# Mutating an antibody against an ACT domain-containing protein

The surface this antibody covers is a patch of beta strands, bordered by loops and one side of a helix, on an ACT domain-containing protein from Pseudonocardia. Nothing here has been measured: all structures and effects on binding are computed predictions.

Target sequence: MSITADRPTTFSFPTTSGGPADIAARMPRRHTVVTGDGIDGVMQLATALQTCGRTLREFSVDVREGVAYSSVTCTMSMTPAEADEFESRMLALPGVLAVDPY

Starting antibody Fv, with its heavy-chain and light-chain variable domains: VH: EVQLVESGGGLVQPGGSLRLSCAASGFYFQLFQMNWVRQAPGKGLEWVGEIRAALQSSTTHYAESVKGRFTISRDDSKNSLYLQMNSLKTEDTAVYYCARLQDPHVKISPDLTEFEPWGQGTTVTVSS VL: DIVMTQTPLSLSVTPGQPASISCKSSQSLVYSNGKTYLNWVLQKPGQSPQRLIYEVSNRDSGVPDRFSGSGSGTDFTLKISRVEAEDVGVYYCMQTLSPPTFGQGTKLEIK

Predicted structure:
């Protein structure tokens, strides 16, 4: 069952030059996004991912008692330009501390 | 306030061992790669090794001059970095610094990277 | 390892005069993100090292604007427009693109 909220949003920025070489560079890219806001930060990240309009191939959450940060790991098909925009957008979200591309 | 404080230096004979510690405070220690850098008397700075953040499986890399003899570890629950030095040589005599150096491989929020601290250093003397 | 070569290794400067330090790397310091991972570090007498400039030209907070960094690729320069007594110490260029390496250092003295 699909929800219309998964359409592309301002969060998803395919700012590529649009050439065939840019499309050929599209591949699964894994990111870990780290938040300092605990479960509230994780829910914010999940919402952002839900609305970005790309199919998640992997999604996992790490929330640990006594640790100052929590993380979300996800994998999506992206070009290098889209990955750069994703990383920048994630770092701009409140409470996000780091984005680690694998 | 962001701080790094080294300890554990001292006088040791060649072939001996020492363990250095670095206590970190004022930043999210667990997110950062950490480095050891040393300075022999009257000489320049020499990188000793690194340990990556837990998200990168805390992998380590070493300068060739210490590889196989030195081991870097970290305890994120104690905000602490360690350097185990074995089979010490006279050329290992130096002031040892822990430092947070810029890491091109991880994107961290800019307001967390505004200051890249070095500790005050701890002196290791290897002499017969 | 990336070799960092500084020139000169020693400078003696009259207060108020400019100073310039060159640093050359054996390989480009540009990473795939477009950033150049060249830092300048100062070690004042009896003190631990402290970073002055990162990514070629960005001054750290509290660093006077008489310090400026420039360069690209493999050739870099640190300039001090008017040297003051507090500027004495050893200046190192450092790269953090690969296993970190340092230049030999340039000792700045007041004459």
């Amino acid at each position: 069952m699909s929800i219309t909220a998964d359409r592309p949003t301002t969060f998803s920025f395919p700012t590529t030059s649009g050439g065939p070489a840019d499309i050929a560079a599209r591949m699964p890219r894994r990111h870990t996004v780290v938040t300092g806001d605990g479960i509230d930060g994780v829910m914010q990240l999940a919402t952002a991912l839900q609305t970005c309009g790309r199919t998640l191939r992997e999604f996992s959450v790490d929330v640990r008692e006594g640790v100052a940060y929590s993380s979300v790991t996800c994998t999506m098909s992206m070009t290098p330009a889209e990955a750069d925009e994703f990383e920048s957008r994630m770092l701009a979200l409140p409470g996000v501390l780091a984005v680690d591309p694998y | 306030e962001v701080q790094l404080v080294e300890s554990g230096g001292g006088l040791v004979q060649p072939g001996g061992s020492l363990r250095l510690s670095c206590a970190a405070s004022g930043f999210y220690f667990q997110l950062f790669q950490m480095n050891w850098v040393r300075q022999a008397p009257g000489k320049g700075l020499e990188w000793v090794g690194e340990i990556r953040a837990a998200l990168q499986s805390s992998t380590t890399h070493y300068a060739e001059s210490v590889k196989g003899r030195f081991t870097i570890s970290r305890d994120d629950s104690k905000n602490s970095l360690y350097l185990q030095m074995n089979s010490l040589k006279t050329e290992d005599t130096a002031v040892y610094y822990c430092a947070r150096l810029q890491d091109p491989h991880v994107k961290i929020s800019p307001d967390l990277t505004e200051f890249e601290p070095w500790g005050q250093g701890t002196t290791v003397t290897v002499s017969s | 390892d990336i070799v960092m070569t500084q020139t000169p290794l020693s400078l003696s400067v009259t207060p108020g005069q400019p100073a310039s330090i060159s640093c050359k790397s054996s390989q480009s310091l540009v990473y795939s993100n477009g950033k150049t991972y060249l830092n300048w570090v100062l070690q004042k007498p009896g003190q631990s090292p402290q970073r002055l400039i990162y990514e070629v030209s960005n001054r750290d907070s509290g660093v006077p604007d008489r310090f400026s960094g420039s360069g690209s690729g493999t050739d870099f320069t640190l300039k001090i427009s008017r040297v003051e007594a507090e500027d004495v110490g050893v200046y190192y260029c450092m790269q953090t693109l690969s296993p970190p390496t340092f230049g030999q250092g340039t000792k700045l003295e007041i004459k």

Numbering runs sequentially along each chain, with no antibody scheme. Each mutant is built on the best design so far and compared with it.

## Heavy-chain Lys107Leu

Heavy-chain Lys107, in the CDR-H3 loop, lies against Glu87 and Leu91 of the target's helix. It forms a salt bridge with Glu87 and a backbone hydrogen bond with target Val99. Is predicted binding preserved, improved or reduced following Lys107Leu?

Improved, and the mutation is carried forward. Leucine gives up the salt bridge, keeps the other contacts and adds packing against Val99. A nonpolar side chain that fits between helix and strand seems worth more than the charge pair.

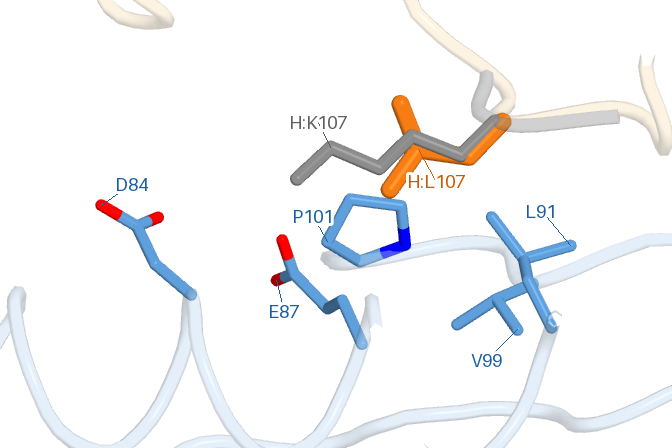
Heavy-chain Lys107Leu, with the old side chain in gray, the new one in orange and target residues, including Glu87, Leu91 and Val99, in blue. Each close-up shows one of several predicted models, with close polar atoms joined by dashes; the text counts only contacts that most of the models share.

## Heavy-chain Ser109Gly

Heavy-chain Ser109, also in CDR-H3, rests on target Leu97, and their backbones share a hydrogen bond. In the model, does Ser109Gly tighten or loosen the complex?

It loosens it, so serine stays. The hydrogen bond survives, but the packing disappears. Losing the side chain probably costs both contact and loop stiffness.

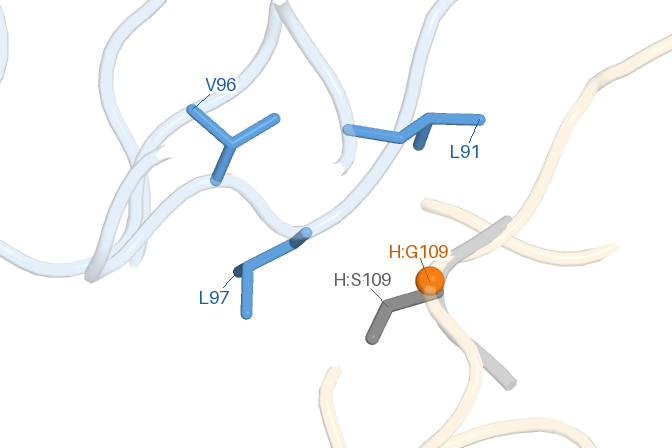
Heavy-chain Ser109Gly beside target Leu91, Val96 and Leu97.

## Heavy-chain Gln56Tyr + Leu112Ile

Heavy-chain Gln56, in CDR-H2, grazes target Asp100, while heavy-chain Leu112, in CDR-H3, leans on target Leu97. Would Gln56Tyr + Leu112Ile bind better or worse than the best design so far?

Worse, by prediction, and both are dropped. The model cannot place this mutant reliably on the target, so contacts offer no explanation, and either mutation could be responsible.

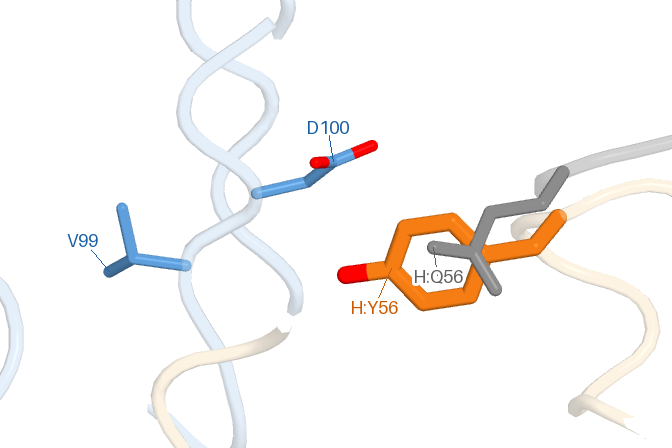
Heavy-chain Gln56Tyr near target Val99 and Asp100.

## Heavy-chain Leu107Val

Heavy-chain Leu107 touches target Glu87, Leu91 and Val99. Would Leu107Val make a stronger or weaker candidate?

Weaker, the model suggests, so leucine remains. Valine keeps the backbone bond and the Leu91 contact but loses packing on Glu87 and Val99. It is probably too short to span the gap, and a contact gained between heavy-chain Ile108 and target Ala98 does not compensate.

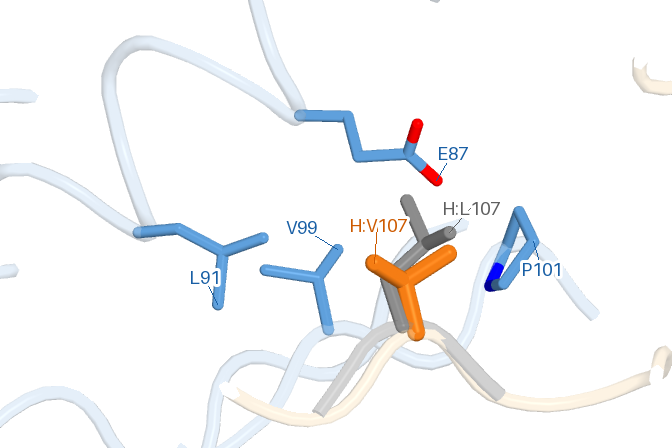
Heavy-chain Leu107Val among target Glu87, Leu91, Val99 and Pro101.

## Heavy-chain Ala54Thr

Heavy-chain Ala54, in CDR-H2, only brushes target Tyr69. If it became threonine, would binding suffer?

No, it is predicted to hold about steady, and alanine is retained. Threonine makes no consistent contact with the target, suggesting that neither side chain contributes much here.

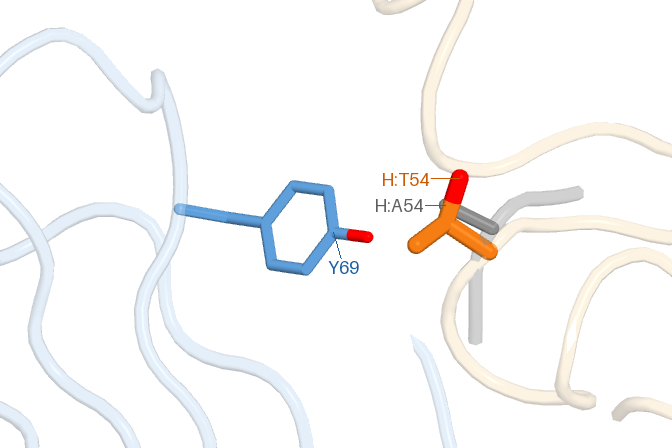
Heavy-chain Ala54Thr next to target Tyr69.

## Heavy-chain Leu112Pro

Heavy-chain Leu112 makes a nonpolar contact with target Leu97. Does Leu112Pro raise predicted binding?

It doesn't; it lowers it sharply and is discarded. No dependable bound arrangement emerges. Proline restricts the backbone and lacks leucine's reach, so it may both distort CDR-H3 and forfeit that contact.

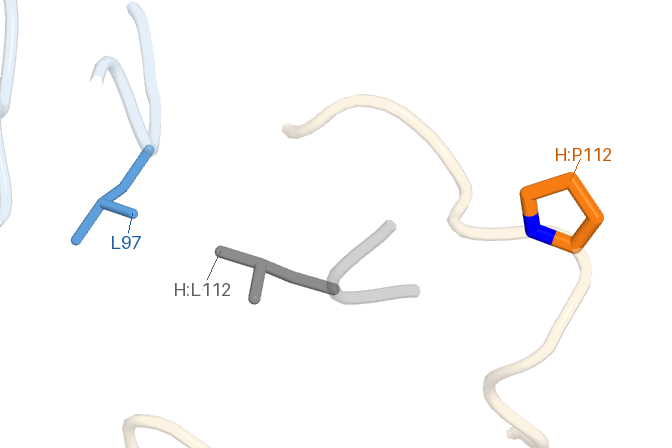
Heavy-chain Leu112Pro, laid onto the earlier design's pose, beside target Leu97.

## Heavy-chain Ser109Arg

Heavy-chain Ser109 meets target Leu97 through packing and a backbone hydrogen bond. Is modelled binding preserved, improved or reduced following Ser109Arg?

Improved, and Arg109 joins Leu107 in the best design so far. Arginine keeps both interactions and adds a hydrogen bond to the backbone of target Val96. Its long side chain, tipped with hydrogen-bond donors, plausibly reaches a partner that serine cannot.

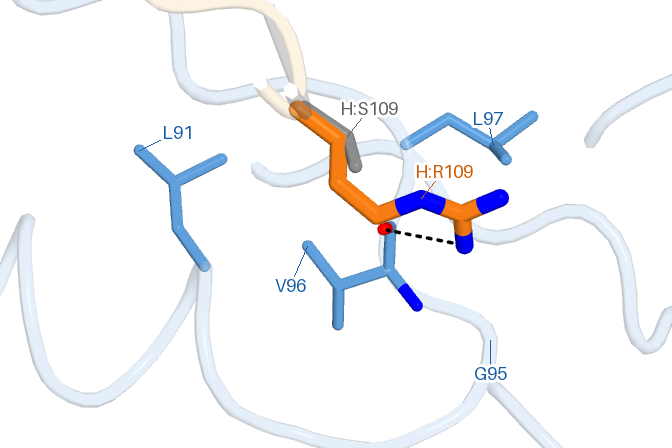
Heavy-chain Ser109Arg with target Gly95, Val96 and Leu97.

## Heavy-chain Leu107Phe

Heavy-chain Leu107 sits among target Glu87, Leu91 and Val99. Does Leu107Phe tighten or loosen the computed complex?

It loosens it greatly, and leucine stays. Phenylalanine keeps the backbone bond and the Glu87 contact but trades packing on Leu91 and Val99 for target Pro101. Elsewhere, heavy-chain Leu55 and Ile108 gain contacts with target Tyr69 and Ala98, respectively. The rigid ring apparently cannot settle where leucine does.

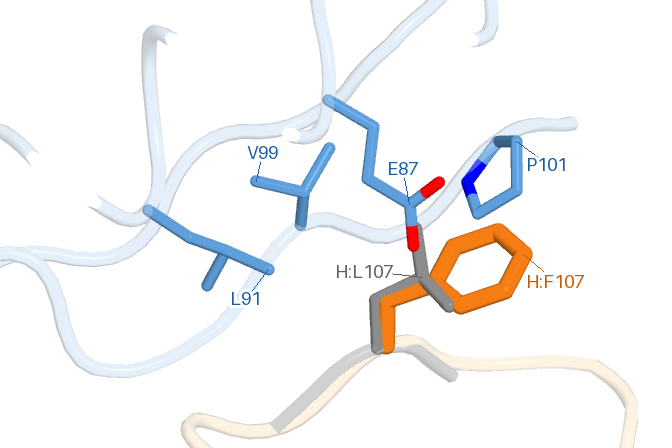
Heavy-chain Leu107Phe among target Glu87, Leu91, Val99 and Pro101.

## Heavy-chain Leu107Val alongside Arg109

With heavy-chain Arg109 in place, Leu107 still contacts target Glu87, Leu91 and Val99. Would Leu107Val now bind better or worse than the best design so far?

Worse again in the model, so it is set aside. Valine holds the backbone bond and touches target Leu91 and Pro101, while heavy-chain Ile108 picks up target Ala98. As before, lost packing on Glu87 and Val99 is the likely cost.

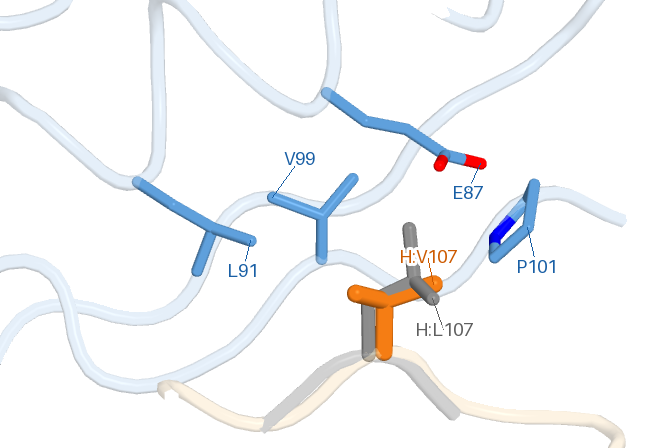
Heavy-chain Leu107Val with target Glu87, Leu91, Val99 and Pro101.

## Heavy-chain Leu31Met

Heavy-chain Leu31, in CDR-H1, presses against target Leu97. Would Leu31Met make a stronger or weaker candidate?

Much weaker, according to the prediction, and leucine is kept. Methionine still touches Leu97 and also reaches target Tyr69, so the contacts don't explain the drop.

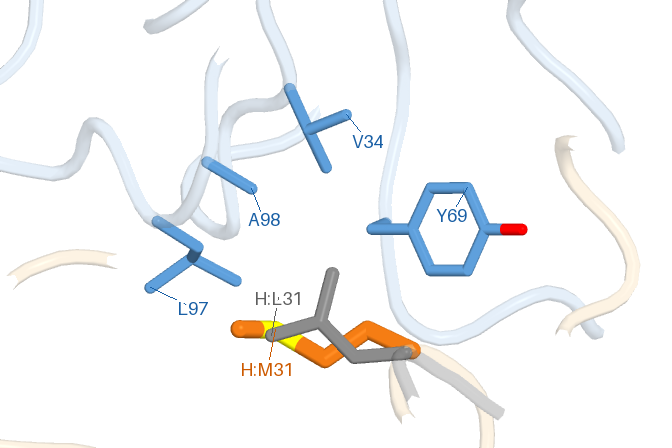
Heavy-chain Leu31Met near target Val34, Tyr69 and Leu97.

## Heavy-chain Leu107Tyr + Arg109Ile

Heavy-chain Leu107 nestles against target Glu87, Leu91 and Val99, while heavy-chain Arg109 engages target Val96 and Leu97. If Leu107Tyr + Arg109Ile were made, would binding suffer?

Yes, predicted binding suffers badly, and neither is adopted. The antibody shifts on the target. Tyrosine exchanges Val99 packing for target Pro101, and isoleucine holds Leu97 but lacks the Val96 bond. The ring may fit poorly, as phenylalanine's seems to, but the two effects cannot be separated.

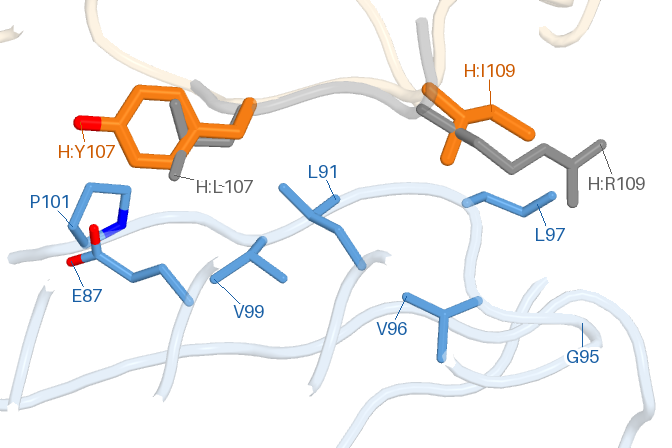
Heavy-chain Leu107Tyr + Arg109Ile with target Glu87, Leu91, Val96, Leu97, Val99 and Pro101.

## Heavy-chain Tyr28Met + Val106Ile

In the best design so far, heavy-chain Tyr28, in CDR-H1, just grazes target Leu97, and heavy-chain Val106, in CDR-H3, skims target Ala98, Val99 and Asp100. Does Tyr28Met + Val106Ile raise predicted binding?

It does, by a large margin, and both are carried forward. Methionine settles onto Leu97, and isoleucine onto Ala98 and Asp100. A flexible side chain and a slightly longer one seem to turn glancing contacts into close packing, though neither can be credited alone.

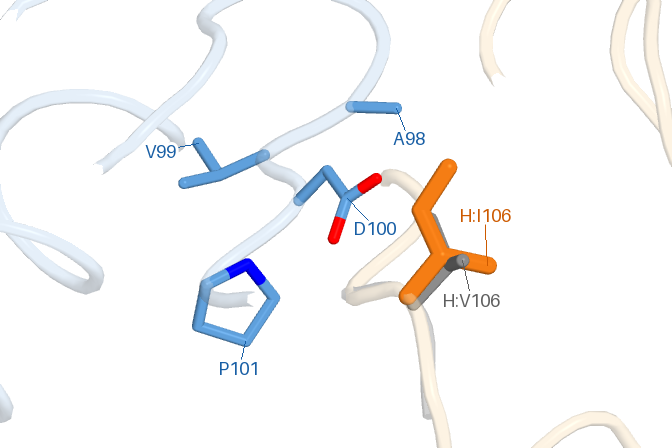
Heavy-chain Val106Ile beside target Ala98, Val99 and Asp100.

## Heavy-chain Ile108Asn

Heavy-chain Ile108, in CDR-H3, has only faint contact with target Leu91, Leu97 and Ala98. Is computed binding preserved, improved or reduced following Ile108Asn?

Greatly reduced, so isoleucine stays. The model finds no convincing placement for the mutant, which such light contacts hardly explain. Isoleucine may support the loop's shape, or polar asparagine may be unwelcome among these nonpolar neighbors.

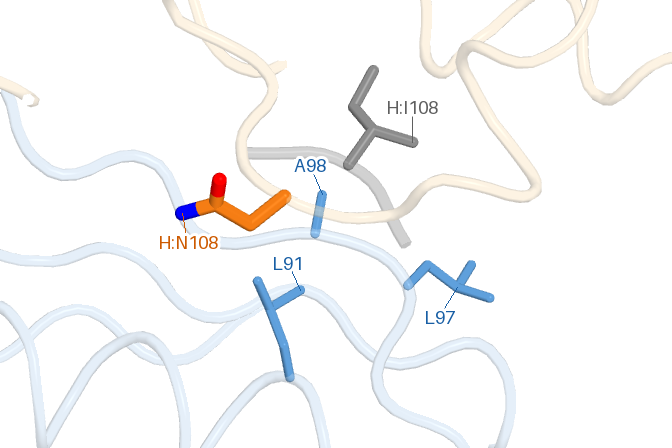
Heavy-chain Ile108Asn, laid onto the earlier design's pose, near target Leu91, Leu97 and Ala98.

## Heavy-chain Leu55Thr + Ile108Leu

Heavy-chain Leu55, in CDR-H2, covers target Thr32, Val34 and Tyr69, and its backbone hydrogen-bonds to Tyr69. Heavy-chain Ile108 brushes target Leu91, Leu97 and Ala98. In the model, does Leu55Thr + Ile108Leu tighten or loosen the complex?

It loosens it considerably, and both are rejected. Heavy-chain Leu108 lies against Ala98, but Thr55 retains only the Tyr69 packing. The smaller, more polar threonine is a plausible cause, although the change at 108 may also matter.

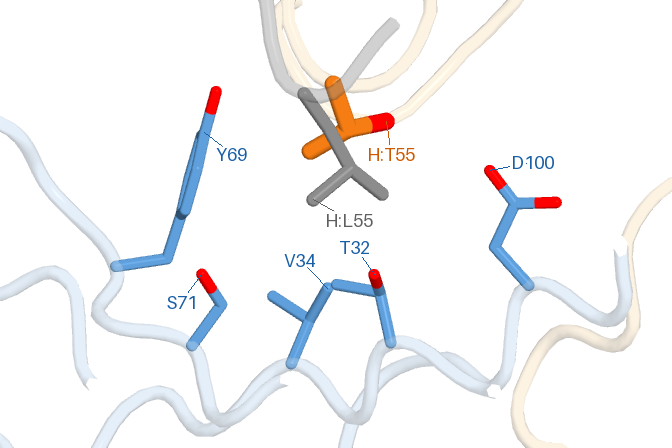
Heavy-chain Leu55Thr with target Thr32, Val34 and Tyr69.

## Heavy-chain Ile106Tyr

Heavy-chain Ile106 rests on target Ala98 and Asp100. Would Ile106Tyr bind better or worse than the best design so far?

Far worse, the model predicts, so isoleucine remains. Tyrosine keeps both contacts and adds target Val99, so contacts alone don't account for the result. Perhaps the ring is too bulky for the loop to lie comfortably along the strand.

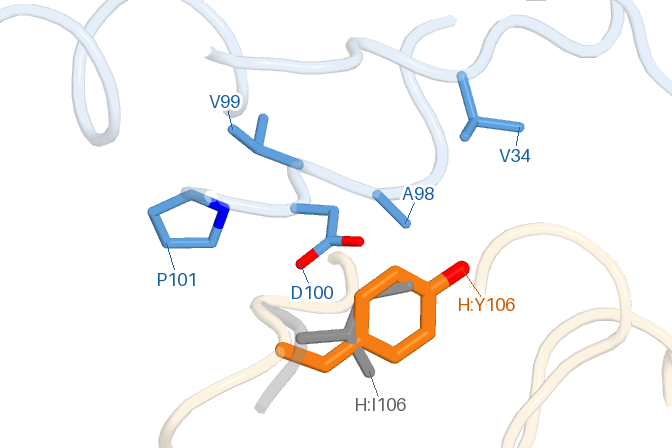
Heavy-chain Ile106Tyr beside target Ala98, Val99 and Asp100.

## Heavy-chain Leu112Ile

Heavy-chain Leu112 still leans on target Leu97. Would Leu112Ile on its own make a stronger or weaker candidate?

Weaker, by prediction, and it is not kept. Isoleucine also touches Leu97, so no lost partner explains the decline. Like proline, it constrains the backbone more than leucine does, which may not suit this part of the loop.

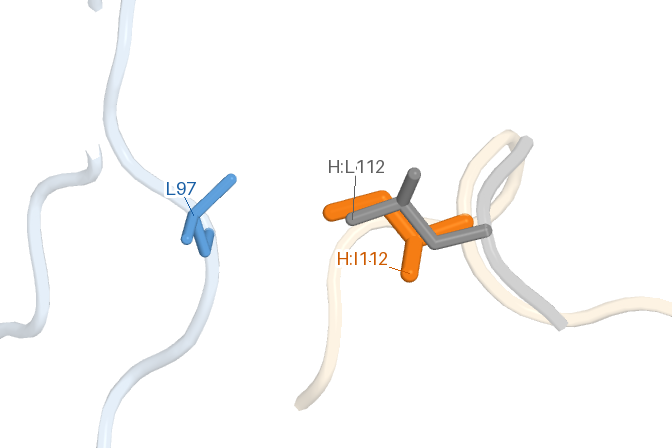
Heavy-chain Leu112Ile next to target Leu97.

## Heavy-chain Leu107Lys + Arg109Gly

Heavy-chain Leu107 contacts target Glu87, Leu91 and Val99. Heavy-chain Arg109 holds target Leu97, though its bond to target Val96 no longer appears. If Leu107Lys + Arg109Gly were made, would binding suffer?

Yes, predicted binding falls steeply, and both are discarded. There is no trustworthy complex to inspect. Earlier, lysine trails leucine and glycine trails serine at these positions, so their packing losses may compound.

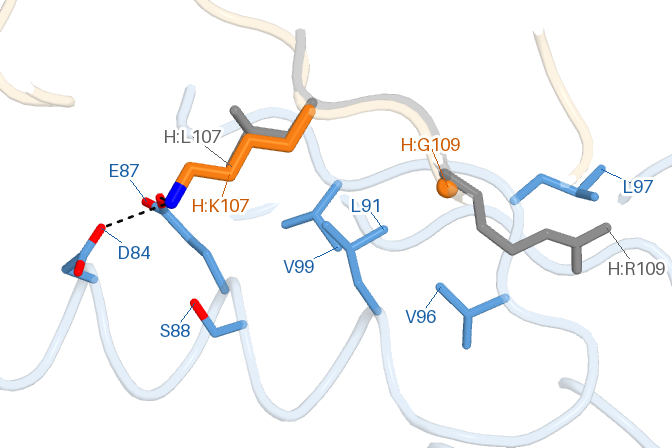
Heavy-chain Leu107Lys + Arg109Gly with target Glu87, Leu91, Leu97 and Val99.

## What this target wants from a binder

The best design overall carries heavy-chain Tyr28Met + Val106Ile + Lys107Leu + Ser109Arg, with no light-chain changes. It is predicted to bind far better than the start.

Final sequence: VH: EVQLVESGGGLVQPGGSLRLSCAASGFMFQLFQMNWVRQAPGKGLEWVGEIRAALQSSTTHYAESVKGRFTISRDDSKNSLYLQMNSLKTEDTAVYYCARLQDPHILIRPDLTEFEPWGQGTTVTVSS VL: DIVMTQTPLSLSVTPGQPASISCKSSQSLVYSNGKTYLNWVLQKPGQSPQRLIYEVSNRDSGVPDRFSGSGSGTDFTLKISRVEAEDVGVYYCMQTLSPPTFGQGTKLEIK

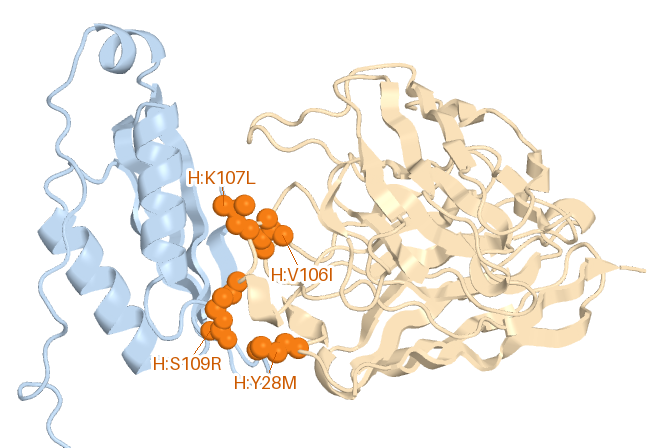
The final complex, with the target in pale blue, the antibody in pale orange and side chains that differ from the start as orange spheres.

The predictions favor a CDR-H3 that pairs with the target's strand, through backbone hydrogen bonds from heavy-chain positions 107 and 109 to target Val99 and Leu97. Leucine is preferred at 107, where it is the only residue tried that packs against both the helix and Val99. Arginine is preferred at 109, although its bond to target Val96 is absent from the final model and may not be the whole reason.

Around that pairing, the model favors medium-sized nonpolar side chains. Heavy-chain Met28, Leu31 and Leu112 gather on target Leu97, heavy-chain Ile106 covers target Ala98 and Asp100, and heavy-chain Leu55 spans target Thr32, Val34 and Tyr69. The gain from Met28 and Ile106 is known only as a pair.

On the heavy chain, the predictions argue against aromatic rings at 106 and 107, valine or lysine at 107, asparagine at 108, glycine at 109 and proline at 112. Even Leu31Met and Leu112Ile lower modelled binding, which suggests that on this surface a side chain needs a matching shape as well as nonpolar character.